Side-chain preferences of a minibinder for a DUF3870 protein

The target was a DUF3870 domain-containing protein from Fusobacteriaceae. Its binding site was a mostly helical surface on which hydrophobic side chains lay among acidic and basic ones.

Target sequence: MKEKYIVGTAKTSIDNAITKNYNSFFVGFIIDENGKILDVEASAILKITNDFIKKIFVGKDFIKDFEEISSIILKNYLGSSQKSIIVAYKDAIKKYNQSAN

Starting binder, 89 residues: GLSPEEAEEAEINANAEAVAPFYEADVEEAREWKRLAEVGTPAERRELLKQLRQMFDVFVAFSARHAKNPNVKRLWKQFAQVVEEIAQQ

In silico complex, binder last:
Amino acid sequence: MKEKYIVGTAKTSIDNAITKNYNSFFVGFIIDENGKILDVEASAILKITNDFIKKIFVGKDFIKDFEEISSIILKNYLGSSQKSIIVAYKDAIKKYNQSAN
Amino acid sequence: GLSPEEAEEAEINANAEAVAPFYEADVEEAREWKRLAEVGTPAERRELLKQLRQMFDVFVAFSARHAKNPNVKRLWKQFAQVVEEIAQQ
């Protein structure tokens, strides 16, 4: 299988190495062999929320389009999880770079 | 009036500025990890440094993409300095 599944997590700074007490938000990505985002889903309750998230992410480059995608989220995603999506996305990139080693 | 090339460069720079606060948050987290490492065991300090190295790859790529942006350059120098200070403890 050439596709990769990556999950990013948004946590507070209190949840770092010492506290380990989590209130977490998750975003999962399916990425093809070329780094193109095929699918995305966040731990959001409403289906329409994830439908909108898919519109933002699907078809874009997982690594190269981070700033563009994040700018779209900041401009057009007017929900309470706005910043959490960006933090989780950045975490997913970090994990992806780790796995490529 | 901006040329098409100048408009594209301005948009790229604006996108970098829009996400800069998330990298600023990484710098602040690294400073907090430095404080925690000062009182931690050697094993805890090694784990924190390992996690900071993982953040390093993302940060250096951001810095490289926006090498001419003074705010990005400042954030990169701050992050790199914190990592270096932890490694010297």
């Amino acid at each position: 299988m050439k596709e990769k599944y990556i999950v990013g997590t948004a946590k507070t700074s209190i949840d770092n190495a010492i506290t380990k007490n989590y209130n977490s938000f998750f975003v999962g990505f399916i990425i093809d062999e070329n780094g193109k985002i095929l699918d995305v889903e966040a731990s959001a309750i409403l289906k329409i929320t994830n439908d909108f998230i898919k519109k933002i992410f699907v078809g874009k480059d997982f690594i190269k389009d981070f700033e563009e995608i994040s700018s779209i989220i900041l401009k057009n995603y007017l929900g309470s999880s706005q910043k959490s999506i960006i933090v989780a996305y950045k975490d997913a990139i970090k994990k992806y770079n780790q796995s490529a080693n | 009036g901006l040329s098409p090339e100048e408009a594209e460069e301005a948009e790229i720079n604006a996108n970098a500025e829009a996400v800069a606060p998330f990298y600023e948050a990484d710098v602040e987290e690294a400073r907090e990890w430095k404080r925690l490492a000062e009182v931690g065991t050697p094993a805890e300090r090694r784990e924190l440094l390992k996690q900071l190295r993982q953040m390093f790859d993302v940060f250096v790529a951001f810095s490289a993409r926006h090498a001419k942006n003074p705010n990005v350059k400042r954030l990169w120098k701050q992050f790199a300095q914190v990592v270096e200070e932890i490694a010297q403890q």

All structures and effects on binding described here were computed, and none was tested by experiment.

On the target, Phe66, Leu74, Ile86, Val87 and Ile93 supplied nonpolar surface, Asp65, Glu67 and Glu68 formed an acidic stretch, and Lys90 and Lys94 led toward the amides Asn97 and Gln98. The binder engaged this site through Asn15, Val19, Phe22, Tyr23 and Asp26 on helix 1, Gln54, Val58 and Phe62 on helix 2, and Arg65 and His66 in the following loop. Each step made three binder mutations in the best design so far, called the reference.

Step 1 changed alanine 18 to tryptophan, valine 58 to aspartate and phenylalanine 62 to asparagine, and predicted affinity fell sharply. No reliable binding mode emerged. Val58 had rested against target Lys90, Ile93 and Lys94, and Phe62 against Glu67, so polar replacements probably stripped helix 2 of useful packing. Tryptophan may also have crowded target Leu74, which Ala18 had only grazed.

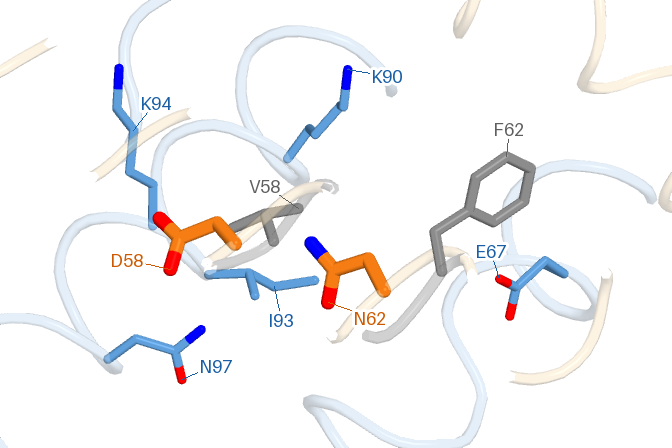
Valine 58 to aspartate and phenylalanine 62 to asparagine on the reference pose, with old side chains gray, new ones orange, and target residues, including Glu67 and Ile93, blue. Each close-up shows one of several predicted models, with close polar atoms joined by dashes; the description keeps to bonds found in a majority of the models.

Step 2 combined tyrosine 23 to aspartate, glutamine 54 to asparagine and histidine 66 to serine, and was predicted to be strongly deleterious. The binder could not be placed with confidence. Tyr23 had covered target Phe66 and Lys90, a role for which a short carboxylate seemed poorly suited.

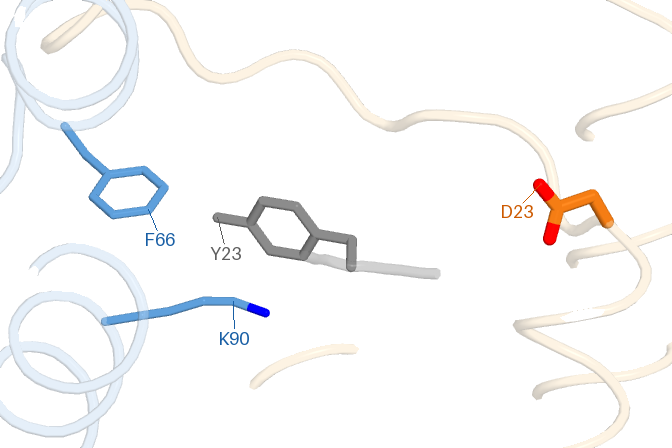
Tyrosine 23 to aspartate on the reference pose, beside target Phe66 and Lys90.

Step 3 combined glutamine 54 to asparagine, phenylalanine 62 to isoleucine and histidine 66 to serine, and was predicted to be strongly beneficial. The binder shifted. Whereas Phe62 had leaned on target Glu67, Ile62 met Phe66, Lys90 and Ile93, plausibly a better setting for a hydrocarbon. Gln54 had simply lain against target Lys94 and Gln98, but Asn54 hydrogen-bonded to Asn97 and the Lys94 backbone. Target Glu67 kept a hydrogen bond with binder position 66 and gained one from Tyr23, while losing its salt bridge to Arg65. No mutation could be credited alone, and all three entered the reference.

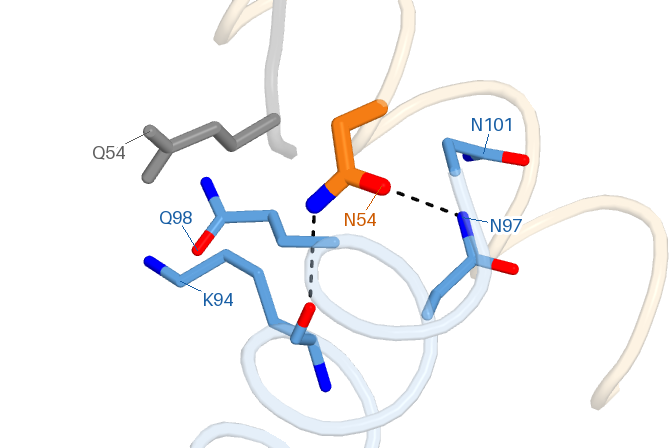
Glutamine 54 to asparagine, beside target Lys94, Asn97 and Gln98.

In step 4, asparagine 15 to histidine, tyrosine 23 to leucine and isoleucine 62 to glutamate had a large negative predicted effect. No dependable complex was obtained. Possible causes included losing the hydrogen bonds from Asn15 to target Ser71 and from Tyr23 to target Glu67, and placing a charge beside target Phe66 and Ile93.

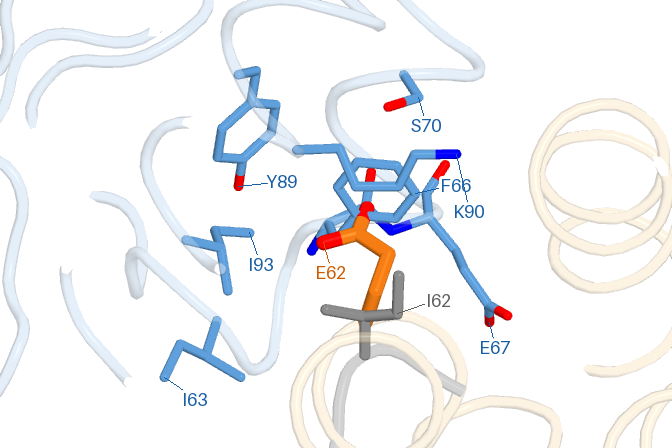
Isoleucine 62 to glutamate on the reference pose, near target Phe66, Lys90 and Ile93.

Step 5, with asparagine 15 to proline, glutamine 51 to glutamate and asparagine 54 to phenylalanine, was predicted to be severely damaging. The binding mode became uncertain. Proline may have distorted helix 1, and phenylalanine could not reproduce the hydrogen bonds of Asn54. Gln51 had only brushed target Gln98.

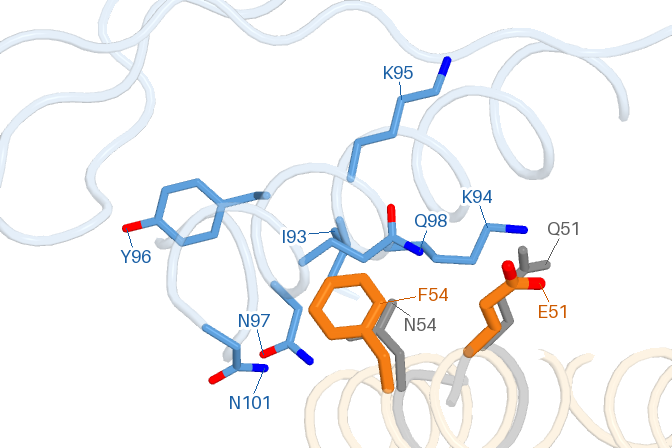
Asparagine 54 to phenylalanine and glutamine 51 to glutamate on the reference pose, near target Lys94, Asn97 and Gln98.

Step 6 changed leucine 36 to glutamate, leucine 52 to alanine and methionine 55 to serine, and predicted affinity rose. Positions 36 and 52 made no lasting target contact before or after, and position 55 merely skimmed target Lys94. Elsewhere, binder Asp26 and Glu29 gained salt bridges to that lysine, and Asn54 gained a hydrogen bond to the target Gln98 backbone. The benefit therefore appeared indirect. This variant became the reference.

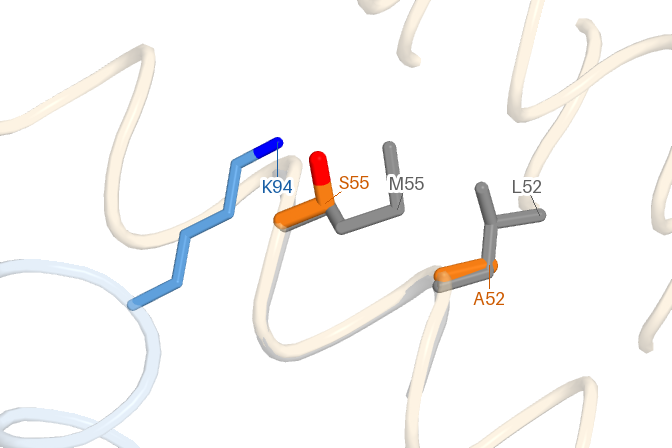
Methionine 55 to serine and leucine 52 to alanine, with target Lys94.

Step 7 introduced glutamate 29 to glutamine, asparagine 54 to aspartate and valine 58 to isoleucine, and predicted affinity fell. Neutral Gln29 lost the salt bridge to target Lys94. Asp54, lacking an amide donor, lost the hydrogen bonds of Asn54. Ile58 still met target Lys94 but no longer Ile93 or Asn97. Any of these losses could have contributed.

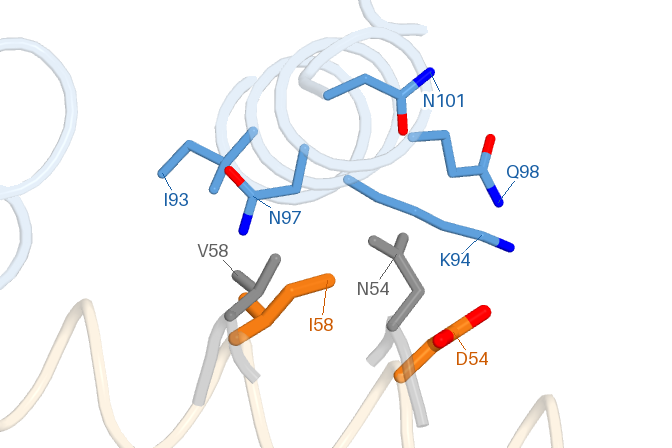
Valine 58 to isoleucine and asparagine 54 to aspartate, near target Ile93, Lys94 and Asn97.

In step 8, alanine 7 to glutamate, alanine 25 to aspartate and arginine 53 to glutamate were together predicted to be neutral. None of these helical positions engaged the target steadily in either form, which probably explained the tolerance of added negative charge. The reference stayed unchanged.

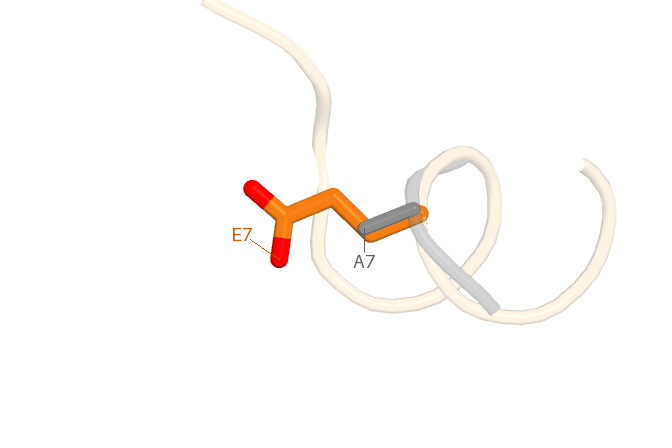
Alanine 7 to glutamate, with no target residue near enough to show.

Step 9 made the mutations glutamate 47 to aspartate, serine 55 to aspartate and arginine 65 to tyrosine, and predicted affinity hardly moved. Asp55 gained a salt bridge to target Lys94 as binder Glu29 lost its own. Tyr65 lay against target Lys64, replacing an ion pair with Asp65, while position 47 remained outside the interface. Gains and losses apparently balanced, and the mutations were not retained.

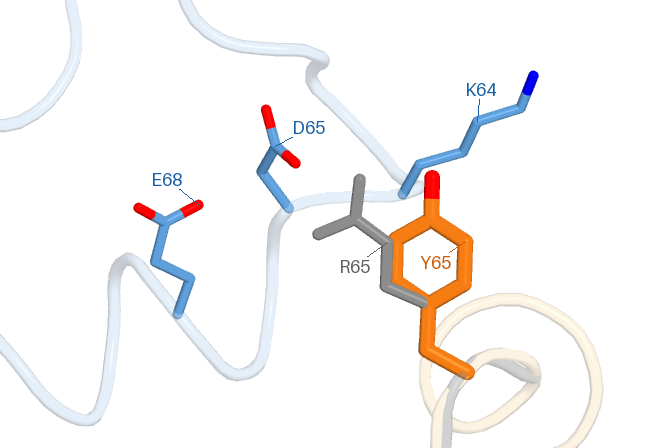
Arginine 65 to tyrosine, near target Lys64, Asp65 and Glu68.

Step 10 changed valine 19 to tyrosine, serine 55 to tyrosine and arginine 65 to glutamine, with a strongly negative predicted effect. Val19 had sat against target Glu67 and Ser70; Tyr19 reached Phe66 and Ile86 and hydrogen-bonded to Lys90, while Tyr55 bonded to target Lys94. However, binder Phe22 left target Val87, Tyr23 left target Phe66, and the salt bridge of Arg65 disappeared. The new rings may have displaced more valuable contacts than they made.

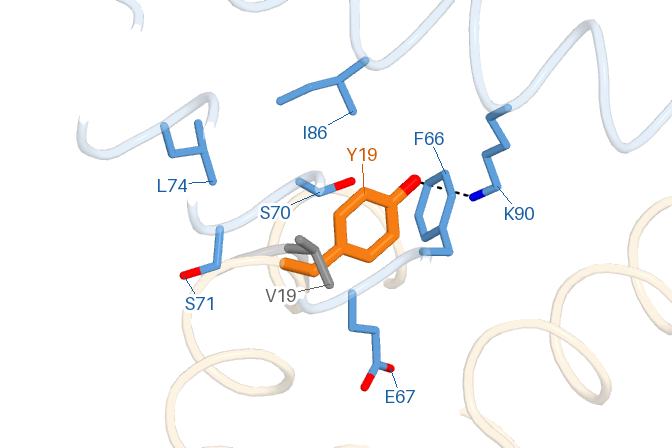
Valine 19 to tyrosine, among target Phe66, Ser70, Ile86 and Lys90.

Step 11, comprising glutamine 51 to lysine, serine 66 to alanine and proline 70 to lysine, was predicted to be tolerated without gain. Neither lysine engaged the target. Ala66 gave up the hydrogen bond to target Glu67, suggesting that this loop contact was dispensable. The reference was kept.

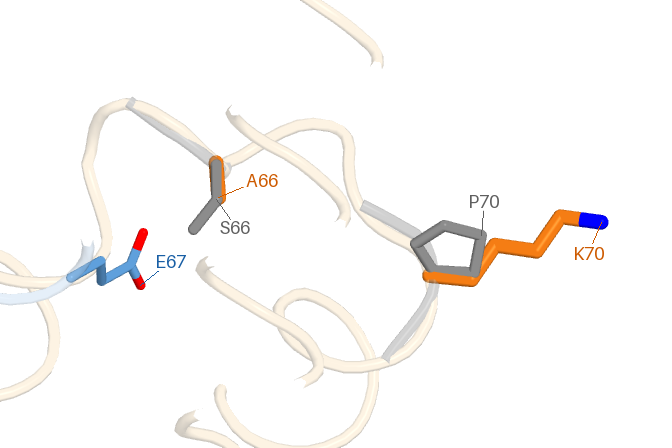
Serine 66 to alanine and proline 70 to lysine, with target Glu67.

With alanine 16 to histidine, aspartate 26 to tyrosine and lysine 50 to asparagine in step 12, predicted affinity fell steeply. Tyr26 still touched target Lys90 but lost the salt bridges to Lys90 and Lys94, and the bridge from binder Glu29 also vanished. Position 50 lost a glancing contact with target Gln98. A new hydrogen bond from His16 to target Glu67 apparently could not compensate.

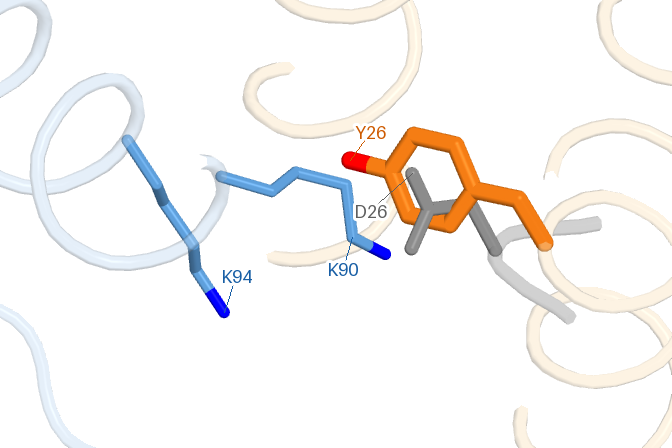
Aspartate 26 to tyrosine, beside target Lys90 and Lys94.

Step 13 combined valine 19 to isoleucine, alanine 25 to aspartate and serine 66 to histidine, and was predicted to be deleterious. Ile19 added contact with target Phe66, His66 preserved the hydrogen bond to target Glu67, and Asp25 stayed clear of the interface. The contacts did not explain the decline.

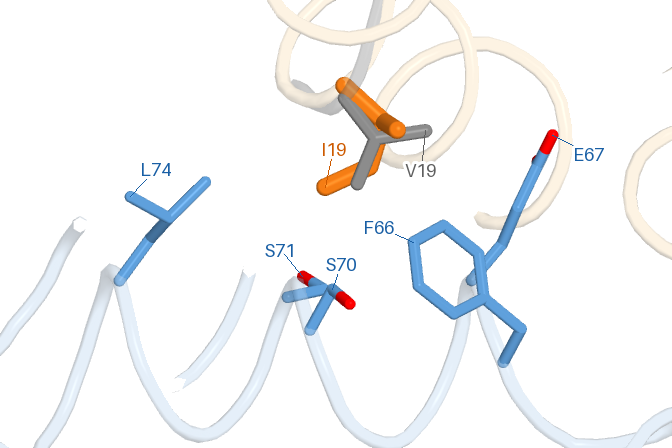
Valine 19 to isoleucine, near target Phe66, Glu67 and Ser70.

In step 14, tyrosine 23 to histidine, valine 58 to leucine and isoleucine 62 to glutamate were predicted to be highly damaging. His23 and Leu58 kept their predecessors' partners. Glu62 formed a salt bridge with target Lys90 but lost Ile93, and binder Phe22 lost contacts with target Val87 and Lys90. The ion pair may not have repaid the cost of removing water from a carboxylate beside target Phe66.

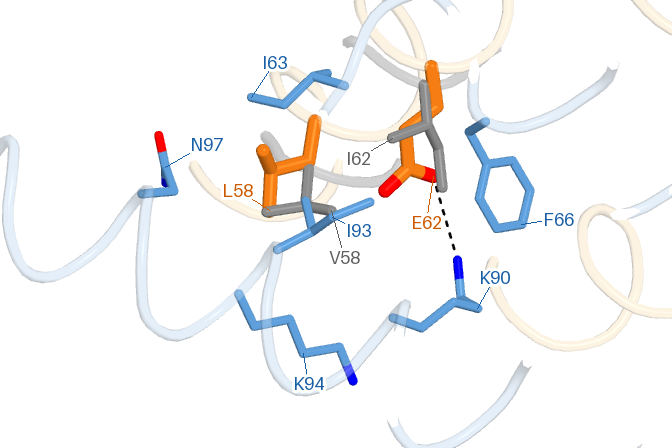
Isoleucine 62 to glutamate and valine 58 to leucine, near target Phe66, Lys90 and Ile93.

Step 15 changed alanine 16 to isoleucine, tyrosine 23 to aspartate and lysine 50 to arginine, and the predicted effect was strongly negative. No trustworthy arrangement was found. Positions 16 and 50 had been marginal, so a likelier cause was Asp23, which removed a ring from target Phe66 and would have brought like charge toward Glu67.

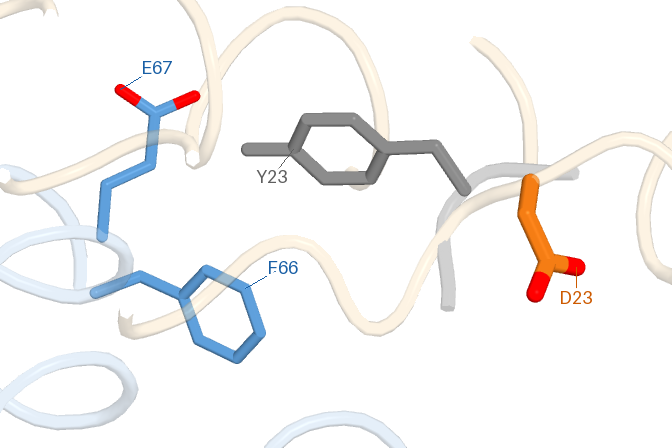
Tyrosine 23 to aspartate on the reference pose, beside target Phe66 and Glu67.

Step 16 introduced phenylalanine 22 to tryptophan, valine 58 to glutamate and serine 66 to arginine, and predicted affinity dropped greatly. The complex could not be modeled reliably. Phe22 had fitted among target Leu74, Lys83, Ile86 and Val87, where tryptophan may have been too large, and Glu58 would have put charge near target Ile93.

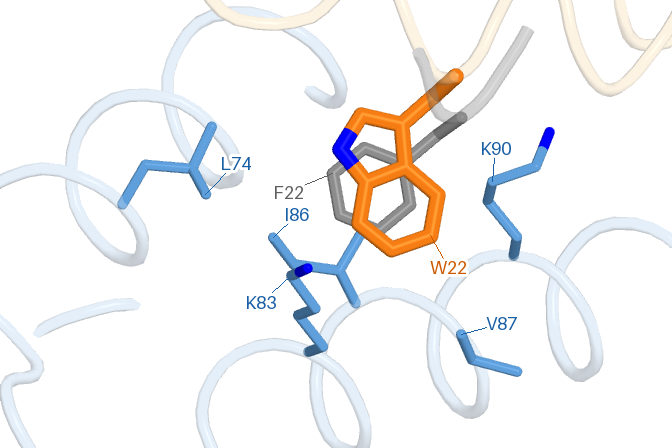
Phenylalanine 22 to tryptophan, with target Leu74, Lys83, Ile86 and Val87.

Step 17, with alanine 16 to glutamate, phenylalanine 22 to tyrosine and asparagine 54 to glutamine, was predicted to be damaging. Tyr22 lost contact with target Val87 and the backbone hydrogen bond to Lys90, perhaps because its hydroxyl suited the nonpolar patch poorly. The longer Gln54 held target Gln98 but released Lys94 and Asn97. Position 16 remained peripheral.

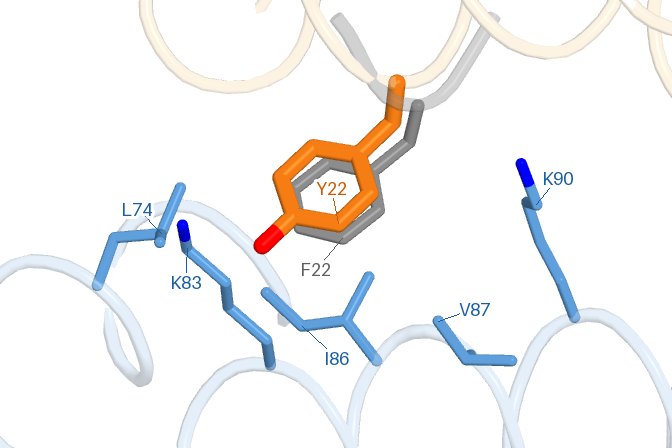
Phenylalanine 22 to tyrosine, with target Leu74, Ile86, Val87 and Lys90.

In step 18, glutamate 47 to histidine, serine 63 to tyrosine and arginine 65 to aspartate lowered predicted affinity sharply. The binder moved, Tyr23 left target Phe66, and neither His47 nor Tyr63 found a steady partner. Reversing the charge at binder position 65 removed the salt bridge to target Asp65 and may have repelled the acidic stretch.

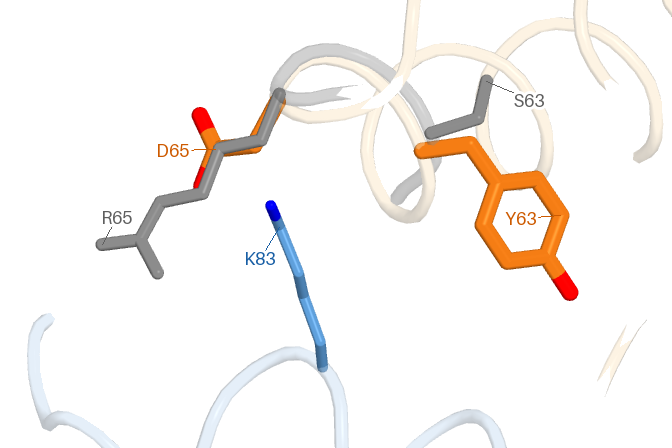
Arginine 65 to aspartate and serine 63 to tyrosine, with target Lys83 and the old binder overlaid on the new pose.

Step 19 combined alanine 18 to glycine, asparagine 54 to arginine and serine 55 to arginine, and was predicted to be strongly deleterious. In a shifted pose, both arginines lay against target Glu67 and the hydrogen bonds of Asn54 were gone. Arg55 paired with that glutamate but also approached the like charge of target Lys90. Gly18 lost faint contacts with target Ser71 and Leu74 and may have loosened helix 1.

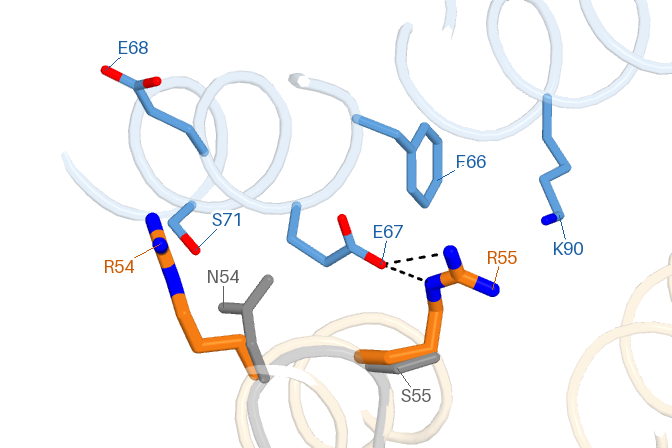
Asparagine 54 to arginine and serine 55 to arginine, near target Glu67 and Lys90, with the old binder overlaid on the new pose.

The best design overall came from step 6 and carried Glu36, Ala52, Asn54, Ser55, Ile62 and Ser66. Its interface was modeled with confidence, and its predicted binding was far better than that of the start.

Final sequence: GLSPEEAEEAEINANAEAVAPFYEADVEEAREWKREAEVGTPAERRELLKQARNSFDVFVAISARSAKNPNVKRLWKQFAQVVEEIAQQ

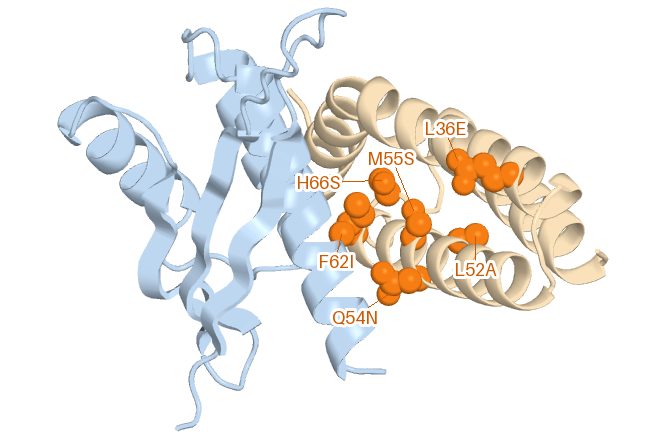
The final complex, with the target pale blue, the binder pale orange and side chains differing from the start as orange spheres.

Because mutations came in groups, individual preferences remained inferences. On binder helix 1, the predictions favored Phe22 against target Leu74, Ile86 and Val87, Tyr23 across target Phe66 and Glu67, a compact Val19, and Asn15 bonded to target Ser71. They also favored carboxylates facing the target lysines, with Asp26 bridging Lys90 and Lys94 and Glu29 in a seemingly replaceable supporting role. On helix 2, they favored aliphatic Val58 and Ile62 around target Ile93, and the short amide of Asn54 bonded to target Asn97 and the nearby backbone.

The binder's loop tolerated Tyr65 or Ala66, and several noncontacting positions accepted charge. The predictions disfavored variants with acids at binder positions 23, 58, 62 or 65, larger residues at 19 or 22, or replacements for Asn54 or Asp26. Overall, they favored keeping the fitted nonpolar contacts and their polar border intact over adding new bonds at their expense.